Designing a Minibinder Against the Abasic Site Processing Protein: Worked Problems

The target is the abasic site processing protein from Propionibacteriaceae, and the sequence shown may be one domain of it.

Target sequence: MCSRYGLDATVEDLTGIFEIDLIGDGVPAPLPEARPTDAVPVVLESEQAPGRRLEAARWNLARPGQKELRRTGPPLINVRAETLAGKFGWAVQRRRCLIPATGYWEWTGPKGARQPYFFQGPDLLAFAGVYSWWRDPAKDDVDPSRWVLTAALLTMDAVDRLATIHDRNPVMLPADAWDDWLDPTALGTQALVEAAVREGRGVAERLDFAPVPRLG

The binder is a 68-residue minibinder, and it is the first parent sequence.

Starting binder sequence: MPRKKKTPEEQQAFYEQLAARFARYARELGVAEAALLLIRQFDAADQEGLTKEEKAAYRRVLAELRSQ

Backbone model:
């Protein structure tokens, strides 16, 4: 399960790569090591806000009606592509995003002796993701601080090469699939998600990975 | 499920509250930043299903900000 990634790119780099029209406040780029619940850069489009935006999102997807931003139990950082429209239709139907990354870590091996591996491609990665706005019940209807952007990335069964380390890999979209994934006017069905998984297989197949020293 | 439709008085009050708040942000932060905040709030609030009247209020305030 992908729970750690890095991003060497600056906001300026991301703006050029993703053709960003609007940059939100406080986008954390570069971000050498993203952890669950950190603020992370996301790329999104929406019907009400023309243009492609670069925003900061909490890496912990909030569910509809969630009363507290911070939850007990594991943070919702990954969603399985195989069941996404059924379990997270409320997000994937029209609230899809990309999560930029230079590469990600996975650990394998026996308890207490797990070896980290770092996965990266020839180009910057774009994880397919979904987002949701958490509504602070203590704020009035017109207070912009009422809304906290949250996100999770999609996972799929690992392609054969990567499965030697971990049985899941992120859905990582090639650049020619970004527009369709981000399009807020296209309904996010399970078929759309399955198409994204197919488009992402080539990126996953081309990843390099190697053992690395332990983080921190 | 669609939210209950506001009365004309409630629609006007919602618009006025929104307009006043974002006029203040425009004075404090500048028009471009206030417009960005409004766009984000519009997108976020529509997650819960805004009525036609609420969407119209957002669009009206955005147009008023940009006319400055």
């Amino acid at each position: 399960m992908c729970s750690r990634y890095g991003l060497d790119a600056t906001v300026e780099d991301l703006t050029g790569i993703f053709e960003i029209d609007l940059i939100g406040d406080g986008v954390p780029a570069p971000l050498p090591e993203a952890r669950p619940t950190d603020a992370v850069p996301v790329v999104l489009e929406s019907e009400q806000a023309p243009g492609r935006r670069l925003e900061a999102a909490r890496w912990n997807l909030a569910r509809p009606g969630q009363k507290e931003l911070r939850r007990t139990g594991p943070p919702l950082i990954n969603v399985r592509a195989e069941t996404l429209a059924g379990k997270f239709g409320w997000a994937v139907q029209r609230r899809r995003c990309l999560i930029p990354a230079t590469g990600y870590w996975e650990w394998t091996g026996p308890k207490g002796a797990r070896q980290p591996y770092f996965f990266q491609g020839p180009d910057l990665l774009a994880f397919a993701g979904v987002y949701s706005w958490w509504r602070d019940p203590a704020k009035d209807d017109v207070d912009p601080s009422r809304w906290v952007l949250t996100a999770a990335l999609l996972t799929m069964d690992a392609v054969d090469r990567l499965a030697t380390i971990h049985d899941r890999n992120p859905v990582m979209l090639p650049a020619d699939a970004w527009d369709d994934w981000l399009d807020p006017t296209a309904l996010g069905t399970q078929a759309l998600v399955e198409a994204a998984v197919r488009e992402g297989r080539g990126v996953a197949e081309r990843l390099d990975f190697a053992p690395v020293p332990r983080l921190g | 499920m669609p939210r209950k439709k506001k009365t004309p008085e409630e629609q006007q009050a919602f618009y006025e509250q929104l307009a006043a708040r974002f006029a203040r942000y425009a004075r404090e932060l500048g028009v471009a930043e206030a417009a960005l905040l409004l766009i984000r709030q519009f997108d976020a609030a529509d997650q819960e299903g805004l009525t036609k009247e609420e969407k119209a209020a957002y669009r009206r305030v955005l147009a008023e900000l940009r006319s400055q």

The structures and the binding changes given here are computed by a model; none of them has been measured.

Problem: A44 sits on helix 2 of the binder, where its small side chain packs against W133 and W147 of the target. The change is A44L. Would the A44L mutant bind the target weaker than the parent sequence, or stronger?

Solution: Weaker, most likely, by the model's prediction. The parent sequence stays. L44 still packs on W133 and W147 and adds R135, but the whole pose shifts. Binder residues Q17 and L18 lose their packing on target V142, and R21 loses its salt bridge with D140. The bulkier leucine probably crowds this spot and costs contacts elsewhere.

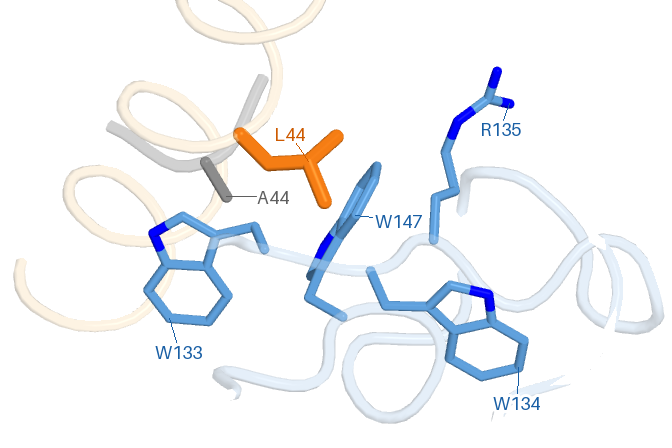
A44L, with the old side chain in gray, the new one in orange and target residues W133, R135 and W147 in blue. In every panel, a dashed line is a polar contact in that particular model; the text follows the consensus of the predictions, so the two can differ.

Problem: Q47, also on helix 2, hydrogen-bonds to target R95 and to the backbone of W133, and packs on R95, S132 and W133. Say we engineer Q47K into the parent sequence. Gain, loss, or no real change in binding?

Solution: A large loss is predicted, so Q47 stays. K47 still lies against R95 and W133, but both hydrogen bonds are gone. Lysine also brings a positive charge next to R95, which is positive too, and the two likely repel.

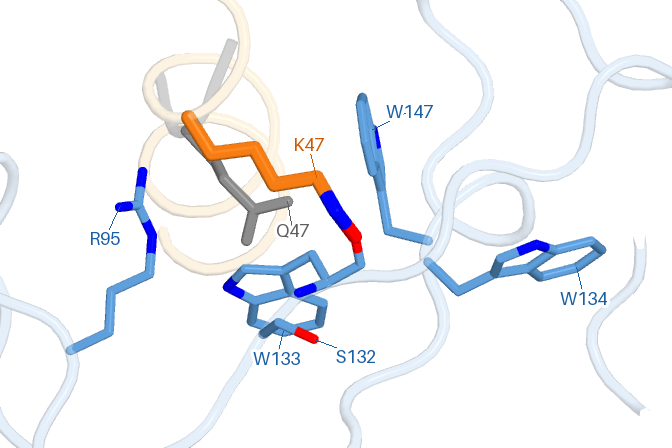
Q47K, shown with target residues R95, S132 and W133.

Problem: This mutant carries two changes on helix 2, F42D and E48A. F42 packs on target Q48. E48 packs on R135 and W147 and forms a salt bridge with R135. Does the pair make the binder stickier to the target?

Solution: No, it is predicted to be far less sticky, and the parent sequence is kept. D42 still touches Q48, while A48 keeps only W147. Losing the negative partner of R135 plausibly hurts, but the two changes came together, so the blame can't be divided.

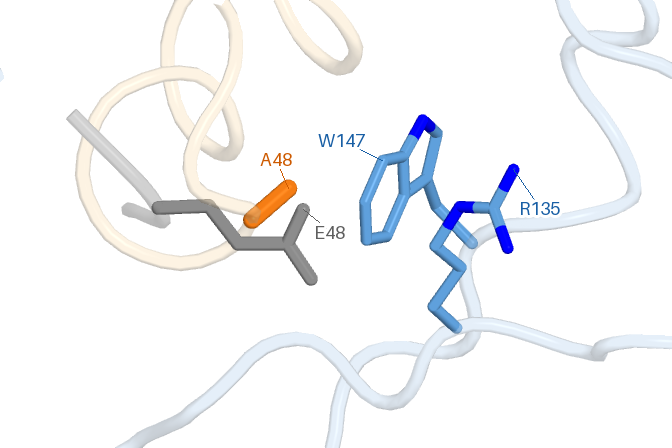
E48A, shown with target residues R135 and W147.

Problem: The next mutant combines Y25F on helix 1 with Q47E on helix 2. Y25 packs on target P144; Q47 has the R95 and W133 contacts described above. Does this pair leave the binding affinity intact?

Solution: No, affinity is predicted to drop, and the parent sequence stays. Yet F25 still packs on P144, and E47 keeps the hydrogen bond to the W133 backbone, gains one to S132 and forms a salt bridge with R95. The contacts don't explain the drop, and nothing here separates the two changes.

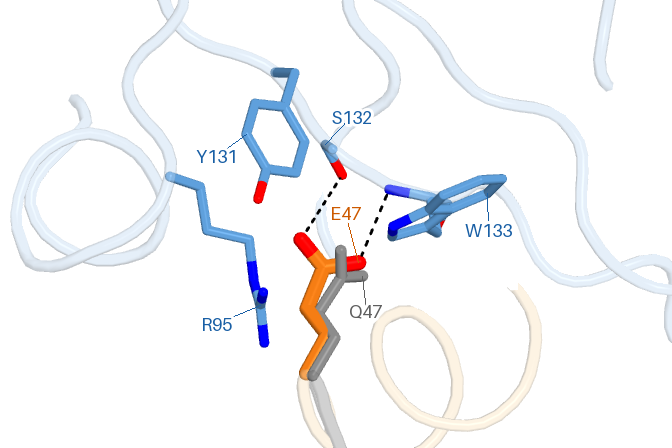
Q47E, shown with target residues R95, Y131, S132 and W133.

Problem: Position 47 again, this time with a greasy side chain of similar size: Q47L. The glutamine being replaced is the one bonded to R95 and the W133 backbone. Could Q47L boost the avidity of the binder for the target?

Solution: No, it likely reduces binding, and by a large margin in the model. Q47 remains in the parent sequence. L47 packs on R95 and W133 but has no hydrogen bonds. Leucine can't form them through its side chain, which probably leaves polar groups on the target without a partner.

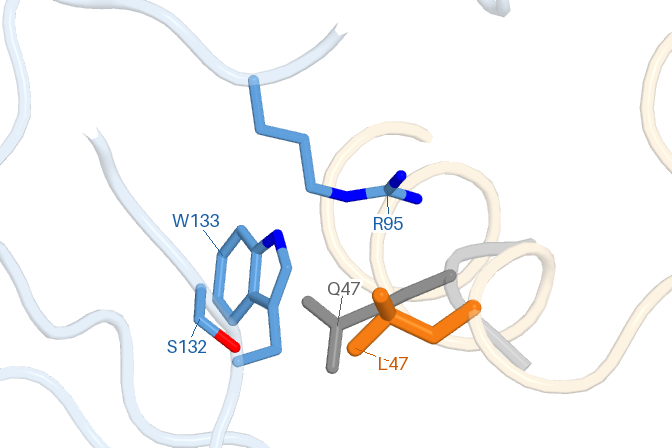
Q47L, shown with target residues R95, S132 and W133.

Problem: Q41 on helix 2 hydrogen-bonds to the backbone of target D141 and packs on V142. The change is Q41S, to a much shorter polar side chain. Does the Q41S mutant hold on to the target more tightly?

Solution: Seemingly yes, according to the prediction. Q41S is carried forward, and the parent sequence now has S41. The new serine makes only slight contact with P144 and W147, and the old hydrogen bond is gone. The listed contacts would suggest a loss, so they don't account for this gain.

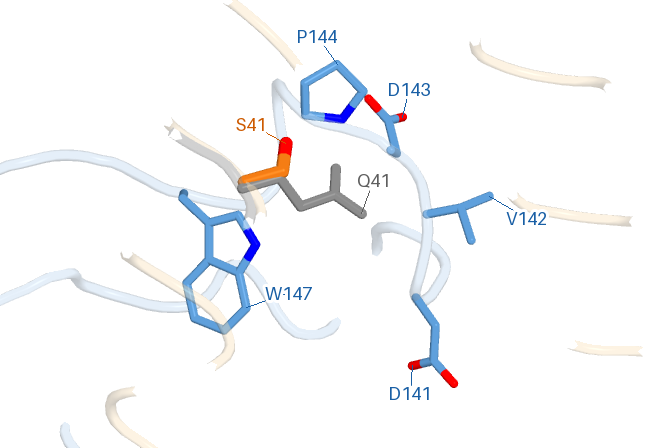
Q41S, shown with target residues D141, V142, D143, P144 and W147.

Problem: Four changes arrive together: F22W and Y25F on helix 1, A45R and D46N on helix 2. F22 and Y25 pack on target P144, A45 just grazes W147, and D46 hydrogen-bonds to Q48. Would this mutant bind weaker than the parent sequence, or stronger?

Solution: Weaker, most likely, in the model's view, so none of the four is kept. R45 gains a salt bridge with D141, though it also sits near the like-charged R146. W22 touches nothing steadily, F25 keeps P144, and N46 packs on Q48 without the hydrogen bond. Q17 and L18 lose V142, and R21 loses D140. One new salt bridge probably can't repay those losses along helix 1.

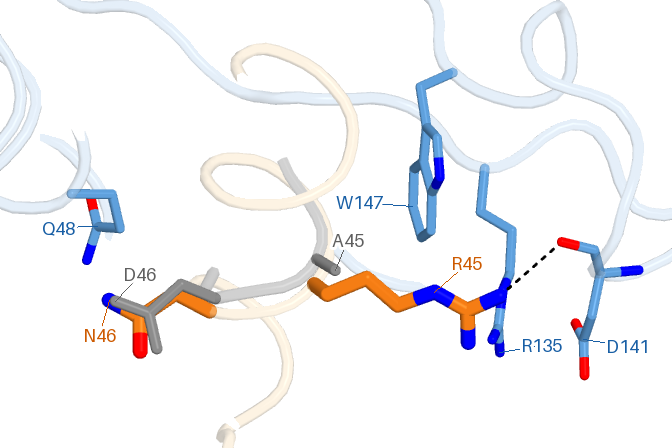
A45R and D46N, shown with target residues Q48, R135, D141 and W147.

Problem: Now take R21Y and F22Y on helix 1 with A45I and E48Q on helix 2. R21 forms a salt bridge with target D140 and packs on V142, F22 packs on P144, A45 grazes W147, and E48 forms a salt bridge with R135. Say we engineer all four. Gain, loss, or no real change?

Solution: Loss, and a large one by prediction. The parent sequence stands. Y21 packs on V142 and D143, Y22 on P144, and I45 on W147, while Q48 has only faint contact with R135 and W147. Tyrosine and glutamine are neutral, so both salt bridges disappear, which is a likely part of the cost.

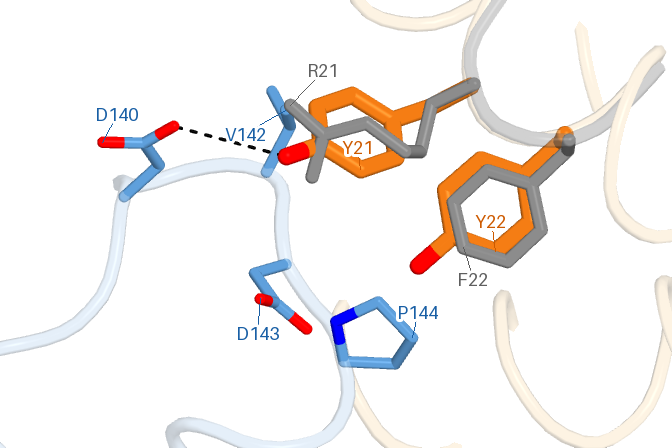
R21Y and F22Y, shown with target residues D140, V142, D143 and P144.

Problem: L18 on helix 1 packs on target V142, and F42 on helix 2 packs on Q48. This mutant makes both more polar, with L18Q and F42Y. Does that make the binder stickier?

Solution: No, far less sticky, the model predicts, and both changes are dropped. Y42 still packs on Q48, but Q18 has no steady contact with the target. R21 trades its D140 salt bridge for a hydrogen bond to the backbone of D141. Polar glutamine is probably a poor match for greasy V142, though F42Y may share the blame.

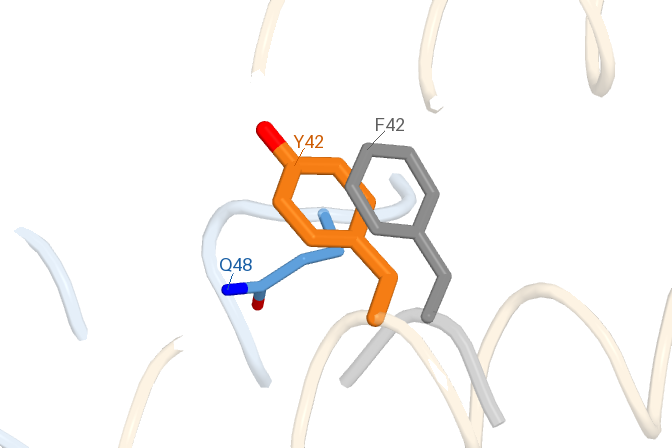
F42Y, shown with target residue Q48.

Problem: Here S41K is paired with A44W, both on helix 2. S41 barely meets target P144 and W147, while A44 packs on W133 and W147. Does the pair leave binding affinity intact?

Solution: No, affinity is predicted to drop sharply, so S41 and A44 stay. K41 forms a salt bridge with D141 and packs on W147, and W44 covers W133, R135 and W147. But the pose shifts, and Q17, L18 and F22 lose their packing on V142 and P144. As with A44L, a large side chain at 44 seems to displace the rest.

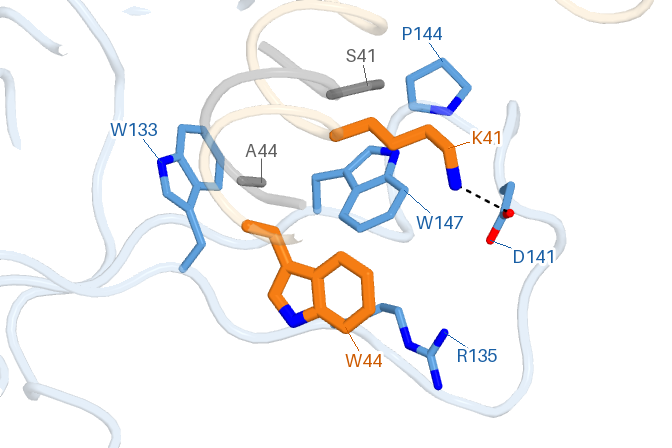
S41K and A44W, shown with target residues W133, R135, D141, P144 and W147.

Problem: Four changes again: L18I on helix 1, L36F and D46F on helix 2, and R59V on helix 3. L18 packs on target V142, L36 lightly touches I23 and G24, and D46 and R59 each hydrogen-bond to Q48. Could this set boost the avidity of the binder?

Solution: No, it likely reduces binding, with a large drop predicted. The parent sequence is unchanged. F36 gains a broad set of contacts with L22, I23, G24, R53 and E55. Against that, I18 has little hold on V142, F46 only packs on Q48, and V59 touches nothing. Greasy side chains can't replace the two hydrogen bonds to Q48, which may be why the added packing doesn't pay.

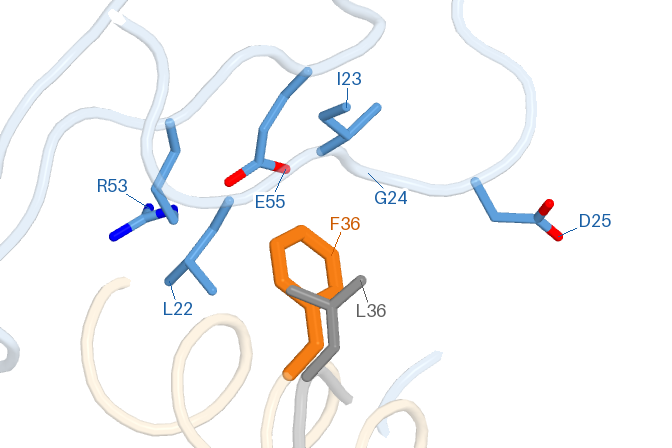
L36F, shown with target residues L22, I23, G24, D25, R53 and E55.

Problem: R40 and D43 are neighbors on helix 2. R40 forms a salt bridge with target E55 and packs on W133; D43 forms one with R53 and packs on S46 and W133. The changes are R40Q and D43E. Does the mutant hold on more tightly?

Solution: Seemingly not; its predicted grip stays similar, and the parent sequence is kept. Q40 swaps the salt bridge for a hydrogen bond to E55. E43 keeps the salt bridge with R53 and adds hydrogen bonds to Y131 and W133, while R59 loses its bond to Q48. Glutamate has the same charge as aspartate, which likely helps to hold things level.

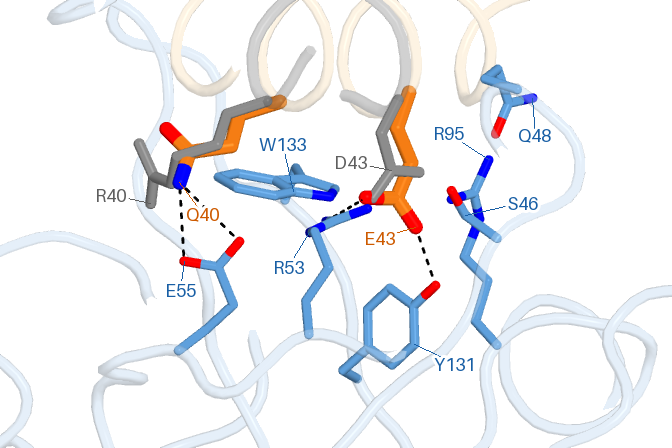
R40Q and D43E, shown with target residues S46, Q48, R53, E55, R95, Y131 and W133.

Problem: Position 44 returns, now going smaller. A44 packs on target W133 and W147, and A44G removes its side chain altogether. Would the mutant bind weaker than the parent sequence, or stronger?

Solution: Probably neither; the model calls it roughly equal, and A44 stays for now. G44 only just reaches the two tryptophans, and R59 loses its hydrogen bond to Q48. Alanine's side chain is so small that removing it probably gives up little.

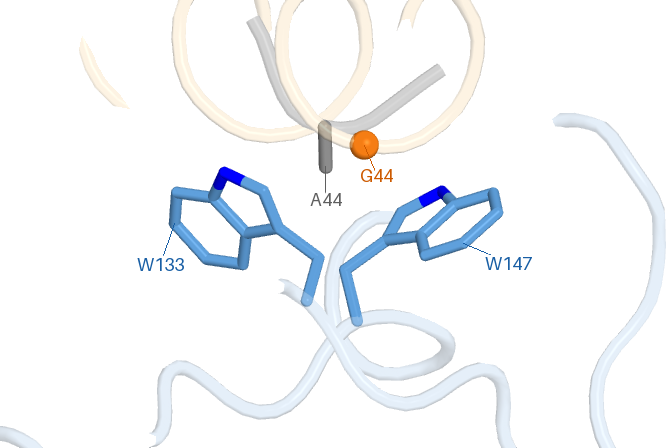
A44G, shown with target residues W133 and W147.

Problem: Four helix 2 changes are combined: E33R, R40Q, A44G and D46E. E33 sits near target D25, which has the same negative charge. R40 has its salt bridge with E55, A44 packs on W133 and W147, and D46 hydrogen-bonds to Q48. Gain, loss, or no real change?

Solution: Gain, by prediction, and all four changes enter the parent sequence. R33 now forms a salt bridge with D25, Q40 hydrogen-bonds to E55, G44 is near the tryptophans, and E46 packs on Q48. Turning a like-charge clash into an attraction at 33 is a plausible source of the gain, but no mutant tests it alone.

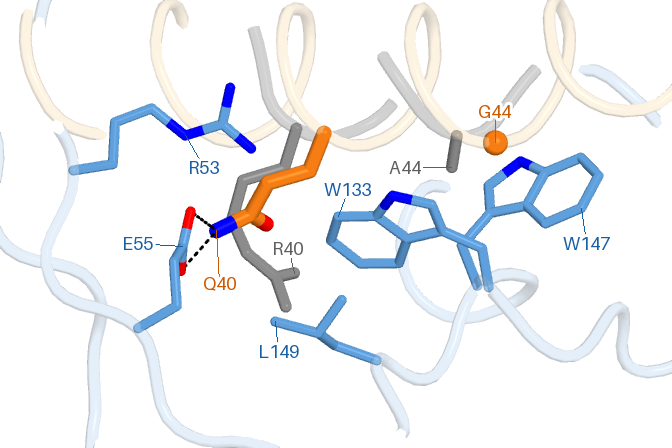
R40Q and A44G, shown with target residues R53, E55, W133, W147 and L149.

Problem: This mutant changes R21I on helix 1 and F42N on helix 2. R21 holds target D140 through a salt bridge and packs on V142; F42 packs on Q48. Does the pair make the binder stickier?

Solution: No, much less sticky in the prediction, and the parent sequence stays. The model can't place this mutant reliably on the target, so there are no new contacts to read. Isoleucine has no charge to offer D140, and asparagine lacks the ring of F42; either loss could contribute.

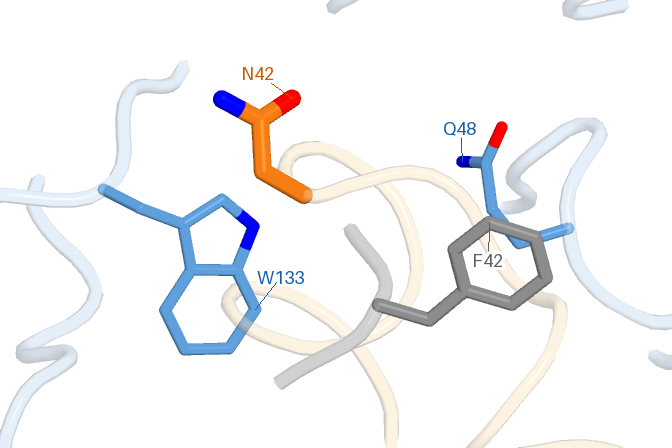
F42N, laid onto the earlier design's pose, shown with target residues Q48 and W133.

Problem: Y25 on helix 1 packs on target P144, while L50, in a loop, has no steady contact with the target. The changes are Y25L and L50A. Does the pair leave binding affinity intact?

Solution: No, affinity actually increases, the model predicts, and both changes are carried forward. L25 still packs on P144, A50 still touches nothing, and E48 loses its salt bridge with R135. The contacts don't explain the gain, and the two changes can't be told apart.

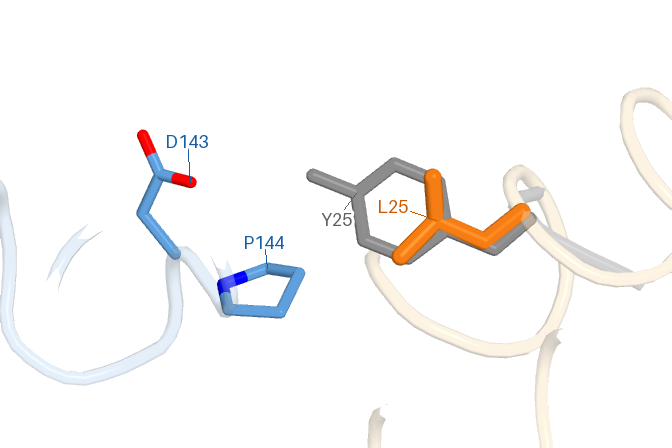
Y25L, shown with target residues D143 and P144.

This last parent sequence is the best design overall, predicted to bind far better than the starting binder. It carries Y25L, E33R, R40Q, Q41S, A44G, D46E and L50A.

Final binder sequence: MPRKKKTPEEQQAFYEQLAARFARLARELGVARAALLLIQSFDGAEQEGATKEEKAAYRRVLAELRSQ

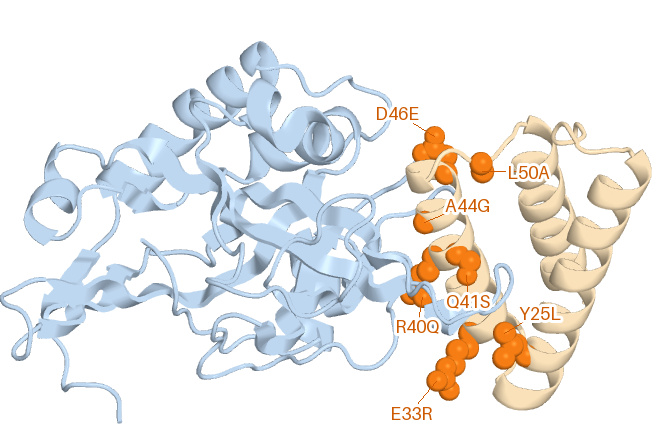
The whole final complex, with the target in pale blue, the binder in pale orange and the side chains that differ from the start as orange spheres.

What does this target want from a binder? The predictions favor two helices with different jobs. On helix 1, L18, F22 and a greasy residue at 25 cover V142 and P144, while R21 supplies a positive charge for D140. Every mutant that altered 18, 21 or 22 fared worse, though always alongside other changes.

On helix 2, Q47 is the clearest lesson: lysine and leucine each failed alone, and glutamate failed in a pair. Keep a neutral side chain there that can hydrogen-bond to R95 and the W133 backbone. Position 43 wants a negative charge for R53, and 40 accepts glutamine facing E55. Position 44 should stay tiny, since leucine alone was worse and glycine was level. Serine suits 41, for reasons the contacts don't show. Arginine at 33 looks useful opposite D25, and F42 looks worth keeping over Q48, but both rest on combined changes. The E48 salt bridge with R135 is less certain, because the best design does without it.

Avoid bulk at 44, positive charge at 47, and trading polar contacts for greasy ones. Above all, don't judge a change by its new contacts alone: several mutants gained them and were still predicted to bind worse.